User: The target is a DUF1033 family protein from an unclassified Enterococcus, possibly just one domain of it. Where does my nanobody sit on it?
Target: MMYQVIEMYGDNEPWWFFEGWKDDIIDSHQFNNLADALLFYNRKLLELKSTHEIHKEHVGYLNAFWDHDDDRWCEECEDFLQQYFGLLLLKDGQVINLISNDNAPGLIANSKKYRCCKINYENNAQ
Starting nanobody: QVQLVESGGGLVQVGGSLRLSCVVSGSIPEYSKSGWYRQAPGKRREMVADISSSGRTEYAGSVKGRFTISRDNAKKTSYLQMNNVKPEDTGVYYCRLVQSQIYWGQGTQVTVSS

Structure prediction before any mutation:
Amino acid sequence: MMYQVIEMYGDNEPWWFFEGWKDDIIDSHQFNNLADALLFYNRKLLELKSTHEIHKEHVGYLNAFWDHDDDRWCEECEDFLQQYFGLLLLKDGQVINLISNDNAPGLIANSKKYRCCKINYENNAQ
Amino acid sequence: QVQLVESGGGLVQVGGSLRLSCVVSGSIPEYSKSGWYRQAPGKRREMVADISSSGRTEYAGSVKGRFTISRDNAKKTSYLQMNNVKPEDTGVYYCRLVQSQIYWGQGTQVTVSS
Repeated sequence: MMYQVIEMYGDNEPWWFFEGWKDDIIDSHQFNNLADALLFYNRKLLELKSTHEIHKEHVGYLNAFWDHDDDRWCEECEDFLQQYFGLLLLKDGQVINLISNDNAPGLIANSKKYRCCKINYENNAQ
Repeated sequence: QVQLVESGGGLVQVGGSLRLSCVVSGSIPEYSKSGWYRQAPGKRREMVADISSSGRTEYAGSVKGRFTISRDNAKKTSYLQMNNVKPEDTGVYYCRLVQSQIYWGQGTQVTVSS
């Protein structure tokens, strides 16, 4: 049983899991049990909340943090994209199901490569 | 406690080449997203090149094919090789490192003259 606390940075909040999302991982720590993982996760959560202007939480230990002046030009989108820091806690590579009657979040793979809606982007490797 | 120090800037002739270096000091992880940004007078700071933690590179359209980003993790150093420089490449170049927050260097001036 493996728990991972993951930090991300890129074009998307951590809960989208678009194709290639692991390219945005900037740090990862592994733990054998949930208690140790949660201690590390909660410490990082406080650090990131104190460092960034905006924080949004999504069920399943998924967090986005951002700053208004942190964007990048996206040529495909012909627009600036907000950049996001992410903090995630995963169990065996999956989003942890906290409570479920109707909505048990899981790791969602998406066939779209980018979140940008201005350009219908099929597939392009450089 | 993380510090980024750029070097290698200066005066360069149109069509010439210049290599910028960014040395990272302090206690940092081996895997970080790093990049180079530039700022011309009266303009916003813009991305020039990025290299992801996995080594994937990305470039601004205006420098693609002319500039190359690379890094040497053992030396904690990133490089921007600038070839076939143009007047519009003039500006202050900043190296950037992304961890739990963004770290910037102090900047190094690049001036392209004819």

Expert: Numbering each chain sequentially, the target's site includes aromatic Tyr9 and Phe85, the stretch from Asp23 to Ser28, and a helix bearing Lys44 and Thr51. The binder's CDR3 covers the aromatics and reaches the helix, while CDR1 and CDR2 face the stretch. All structures and outcomes here come from computation, not experiment.

User: Binder Ser52 grazes target Asp23, and Ile102 packs on target Phe85. Would S52G with I102V bind any differently from the start?

Expert: Yes, more weakly, by prediction. Val102 still meets Phe85, but Gly52 has no lasting contact. Both side chains shrink, and either could be responsible.

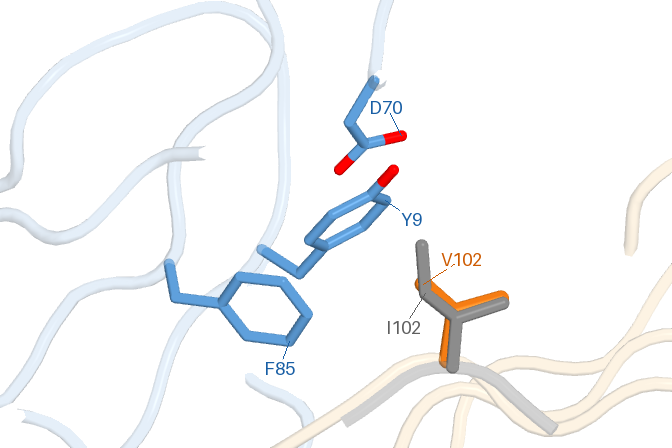
I102V beside target Tyr9, Asp70 and Phe85, with the old side chain gray, the new one orange and target residues blue. The close-ups each come from a single predicted structure, whose polar contacts are dashed; the text goes by what most predictions agree on, which may be fewer bonds.

User: Binder Val98 rests on target Tyr9 and Phe85. Does V98L enhance binding?

Expert: No, it sharply reduces predicted binding, and no reliable pose emerges. Leucine is longer and branches farther out, so it probably fits poorly against the rings.

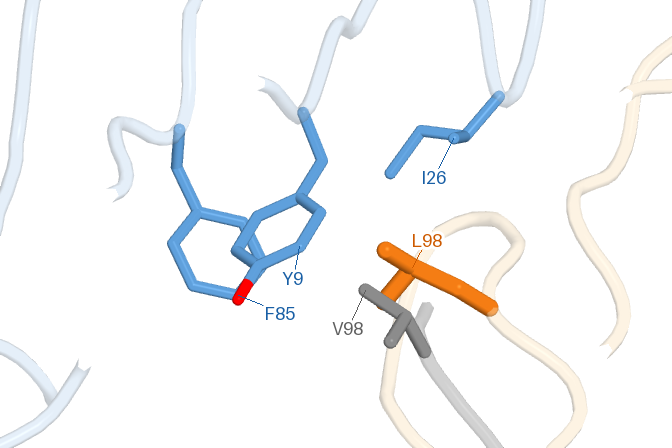
V98L with target Tyr9, Ile26 and Phe85.

User: Binder Gln101 packs on target Thr51. Would Q101R make a stronger or weaker candidate?

Expert: Stronger, the prediction suggests, and it becomes the running best. Arg101 also packs on Thr51, so contacts don't explain the gain. Its positive charge may suit this acidic target.

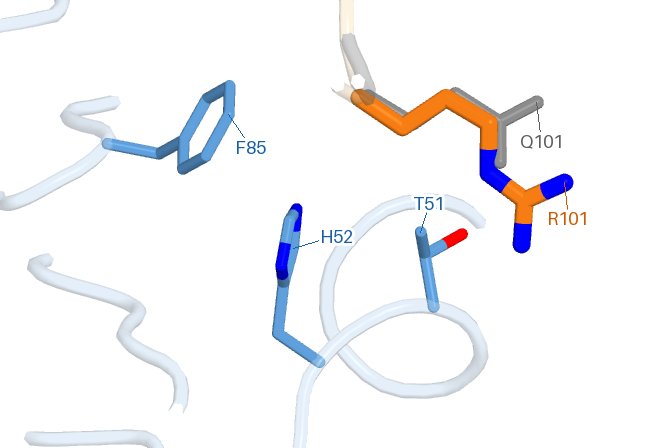
Q101R with target Thr51, His52 and Phe85.

User: Binder Tyr31 touches target Ile26, and Arg101 touches Thr51. Would Y31H with R101P bind any differently from the running best?

Expert: Yes, far more weakly in the model. His31 meets target Ile25 and Ile26, but Pro101 leaves Thr51. Despite new contacts elsewhere, binder Ser100 loses hydrogen bonds to target Lys44 and His52. Proline may distort CDR3, though its effect isn't isolated.

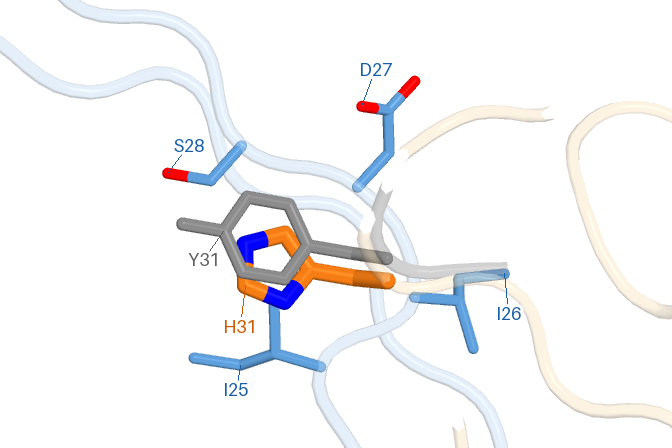
Y31H with target Ile25, Ile26, Asp27 and Ser28.

User: Binder Arg56 forms a salt bridge with target Asp23, Gln99 brushes target Glu7, Ile26 and Phe85, and Ile102 packs on target Tyr9 and Phe85. Do R56E, Q99V and I102Y together enhance binding?

Expert: No, computed binding falls steeply, with no dependable pose. Glu56 could repel Asp23, and Tyr102 could crowd the aromatics.

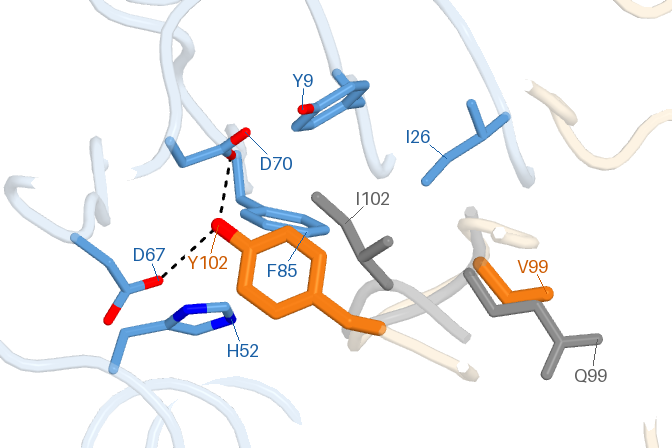
I102Y and Q99V with target Tyr9, Ile26, His52, Asp70 and Phe85.

User: Binder Arg96 packs on and hydrogen-bonds to target Tyr9 and pairs with target Asp70, while Tyr31 touches Ile26. Would Y31H with R96V be stronger or weaker?

Expert: Weaker, the model suggests. His31 touches target Ile26 and Asp27, but Val96 holds nothing, and binder Ile102 slips off Phe85. Losing arginine's reach and polar bonds is a plausible cause.

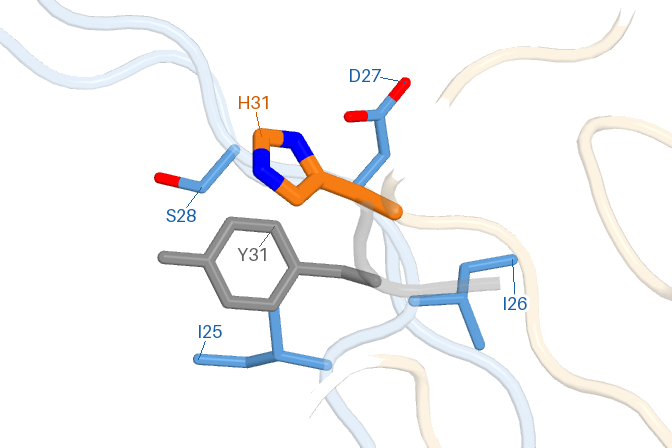
Y31H with target Ile25, Ile26, Asp27 and Ser28.

User: Binder Glu58 has no steady partner in the running best, while Val98 and Ile102 lie on target Tyr9 and Phe85. Would E58I, V98I and I102V alter binding?

Expert: Yes, it is predicted to be much weaker. Ile58 stays unengaged, Ile98 and Val102 keep both rings, and Ile98 adds target Ile26. However, binder Arg96 loses Tyr9 and Arg101 loses Thr51, so extra bulk at 98 may displace the loop.

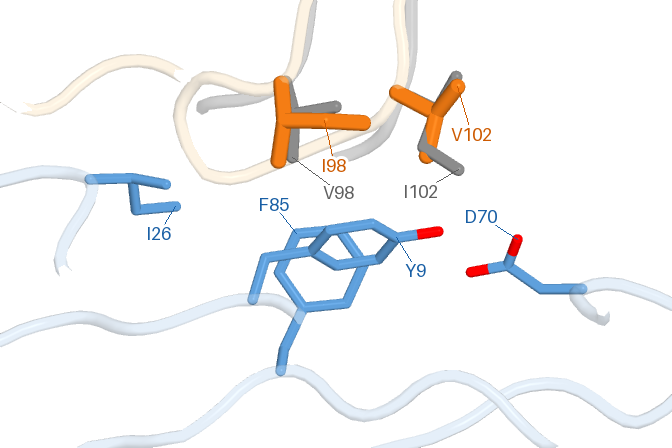
V98I and I102V with target Tyr9, Ile26, Asp70 and Phe85.

User: Does E58D, at that unengaged binder glutamate, enhance binding?

Expert: No, predicted binding is essentially unaltered, and the running best stays. Asp58 keeps the charge and also lacks a partner, which probably explains the tolerance.

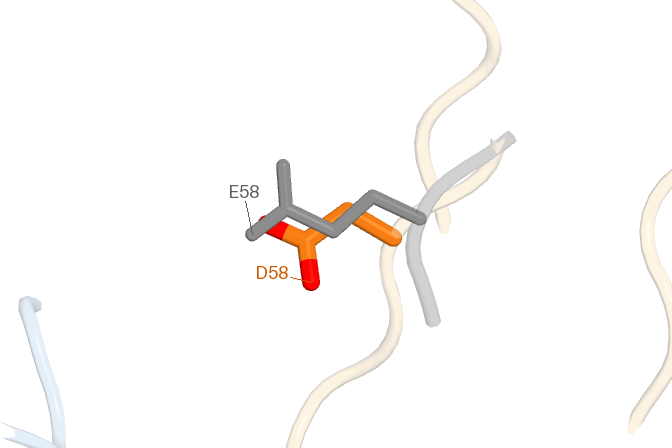
E58D, with no target residue near enough to draw.

User: Binder Tyr31 lies on target Ile26, and Val98 on Tyr9 and Phe85. Would Y31T with V98R be stronger or weaker?

Expert: Much weaker, by prediction, with no credible pose. A long, charged arginine likely suits the aromatic patch poorly, though Thr31 may contribute.

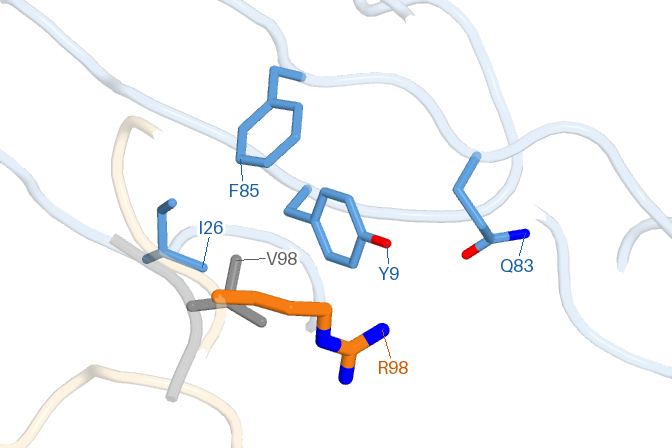
V98R with target Tyr9, Ile26, Gln83 and Phe85.

User: Would Y31V with R101W, replacing the binder residues on target Ile26 and Thr51, bind any differently?

Expert: Yes, far more weakly, as computed. Trp101 keeps Thr51 and binder Ser54 gains a hydrogen bond to target Asp23, but Val31 loses contact. Valine may be too short, or arginine's charge may be missed.

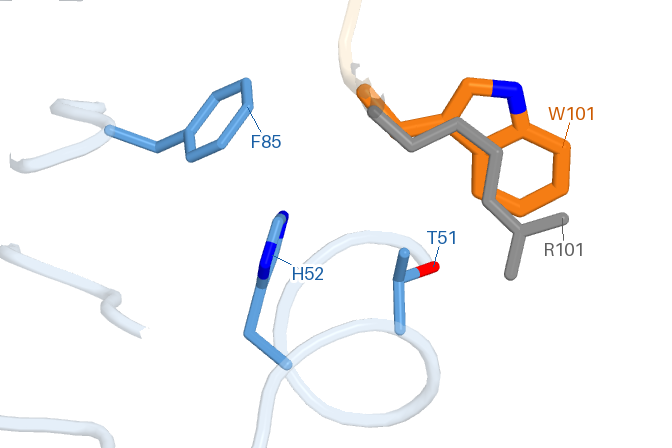
R101W with target Thr51, His52 and Phe85.

User: Binder Ser52 and Ser54 both skim target Asp23. Does S52D with S54D enhance binding?

Expert: No, it greatly reduces modelled binding and leaves no trustworthy pose. The added carboxylates probably repel Asp23.

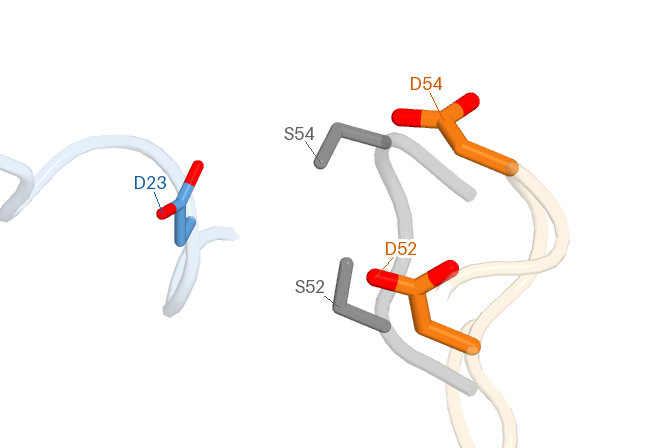
S52D and S54D with target Asp23.

User: Binder Pro29 packs on target Asp27. Would P29S be stronger or weaker?

Expert: Far weaker, the prediction says. Ser29 hydrogen-bonds to target Ile26's backbone, and binder Lys33 gains bonds to target Tyr9 and Asp24. But binder Ser53 loses its bond to target Ile25, and Ser100 loses those to target Glu7 and His52. In this sequence context, the binder seems to shift at CDR3's expense.

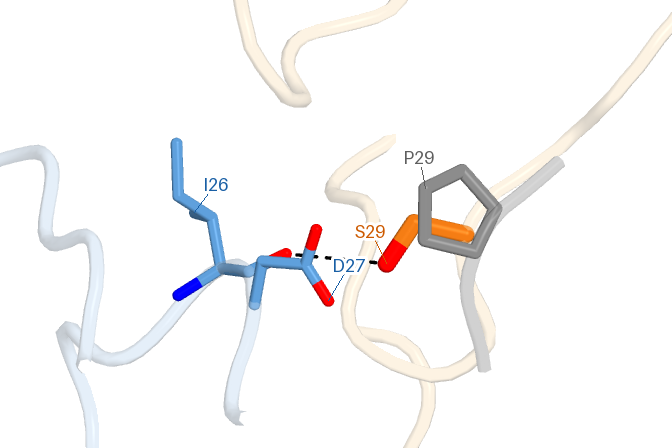
P29S with target Ile26 and Asp27.

User: Binder Ser53 hydrogen-bonds to target Ile25's backbone, and Ile102 lies on Tyr9 and Phe85. Would S53Y with I102L bind any differently?

Expert: Yes, more strongly by prediction, making this the running best. Tyr53 packs on target Ile25 and Ile26, and Leu102 keeps both rings, although binder Arg96 stops packing on Tyr9. Either change might improve the hydrophobic fit.

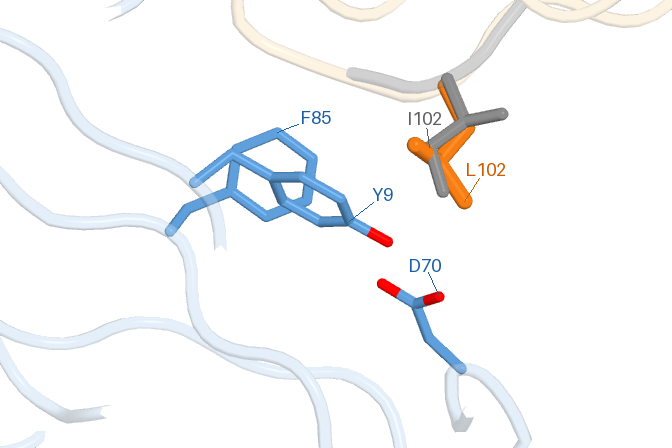
I102L with target Tyr9, Asp70 and Phe85.

User: Binder Tyr31 now touches target Asp27, Tyr53 the two isoleucines, and Leu102 the two rings. Do Y31F, Y53G and L102I enhance binding?

Expert: No, computed binding is about unchanged, so the running best stands. Phe31 packs on target Ile26, Gly53 loses contact, and Ile102 keeps both rings. Tyr53 seems dispensable here, perhaps because Phe31 compensates.

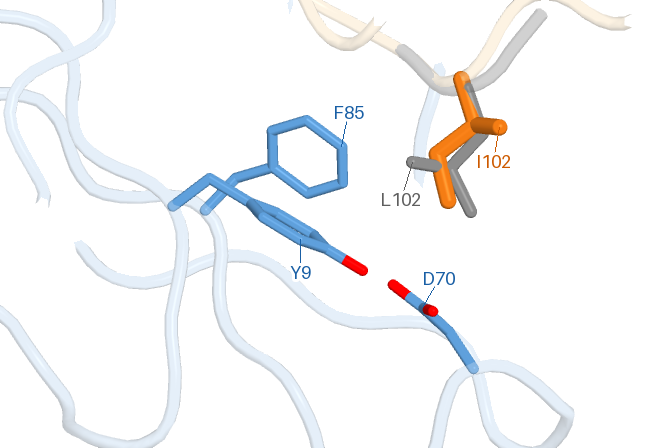
L102I with target Tyr9, Asp70 and Phe85.

User: Binder Ser54 grazes target Asp23, Arg101 meets Thr51, and Leu102 covers Tyr9 and Phe85. Would S54N, R101Y and L102E be stronger or weaker?

Expert: Much weaker, the model indicates, with no convincing pose. Glu102 would put a negative charge on the aromatics near target Asp70, a likely cost, though the other changes may matter too.

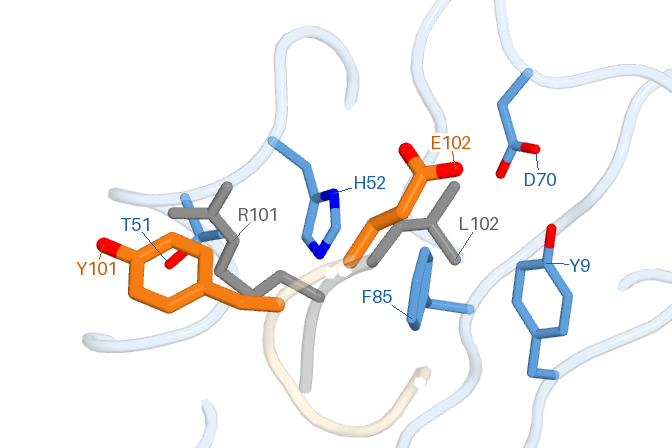
L102E and R101Y, laid onto the earlier design's pose, with target Tyr9, Thr51, His52, Asp70 and Phe85.

User: Binder Pro29 now lacks a steady contact, Tyr31 touches target Asp27, and Tyr53 packs on Ile25 and Ile26. Would P29S, Y31L and Y53G bind any differently?

Expert: Yes, more strongly in the prediction, and all three are kept. Ser29 hydrogen-bonds to target Ile26's backbone and to Asp27, Leu31 packs on both, and Gly53 makes no lasting contact. Unlike with P29S alone, binder Ser100 keeps its bonds. Smaller side chains at 31 and 53 may let CDR1 settle without disturbing CDR3.

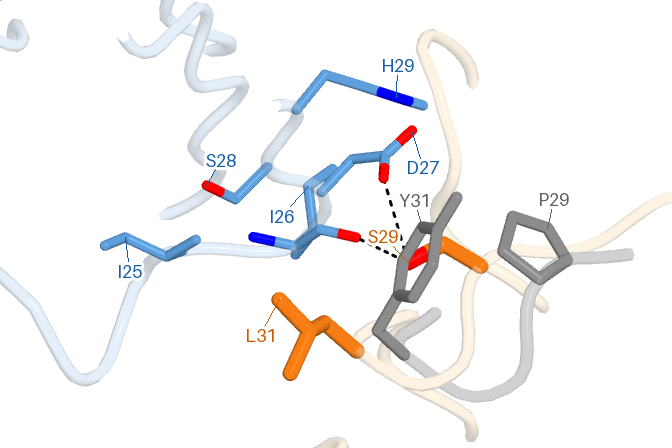
Y31L and P29S with target Ile25, Ile26, Asp27, Ser28 and His29.

User: Which design is best overall?

Expert: That variant, with P29S, Y31L, S53G, Q101R and I102L relative to the start. It has a confidently modelled interface and is predicted to bind far better than the starting design.
Final nanobody: QVQLVESGGGLVQVGGSLRLSCVVSGSISELSKSGWYRQAPGKRREMVADISGSGRTEYAGSVKGRFTISRDNAKKTSYLQMNNVKPEDTGVYYCRLVQSRLYWGQGTQVTVSS

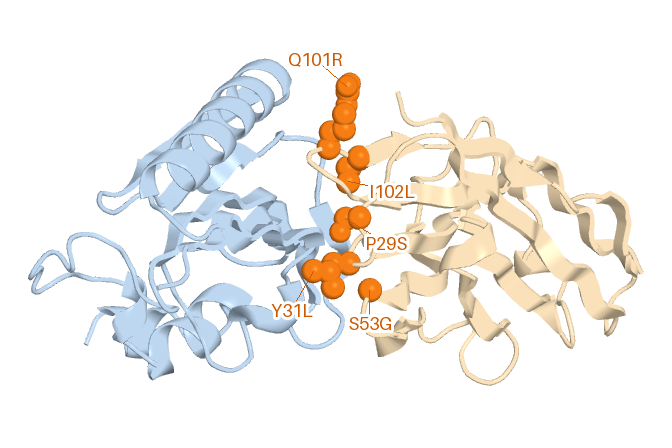
The whole final complex, target pale blue and binder pale orange, with side chains that differ from the start as orange spheres.

User: What does this target want from a binder?

Expert: The predictions favor aliphatic side chains on target Tyr9 and Phe85: a compact valine at binder position 98, and leucine or isoleucine at 102. Around them, they favor binder Arg96 hydrogen-bonding to target Tyr9, Ser100 bonding to target Glu7, Lys44 and His52, and Arg101 on target Thr51. Framework Arg44, never varied, pairs with target Asp71 and packs on Phe80. Target Ile26 and Asp27 suit binder Ser29 with Leu31, a pairing seen only alongside Gly53.

The predictions disfavor enlarging binder position 98, placing acids near target Asp23 or the aromatic patch, and gaining peripheral contacts at the cost of CDR3's. Much of this rests on combined changes, so individual contributions remain uncertain.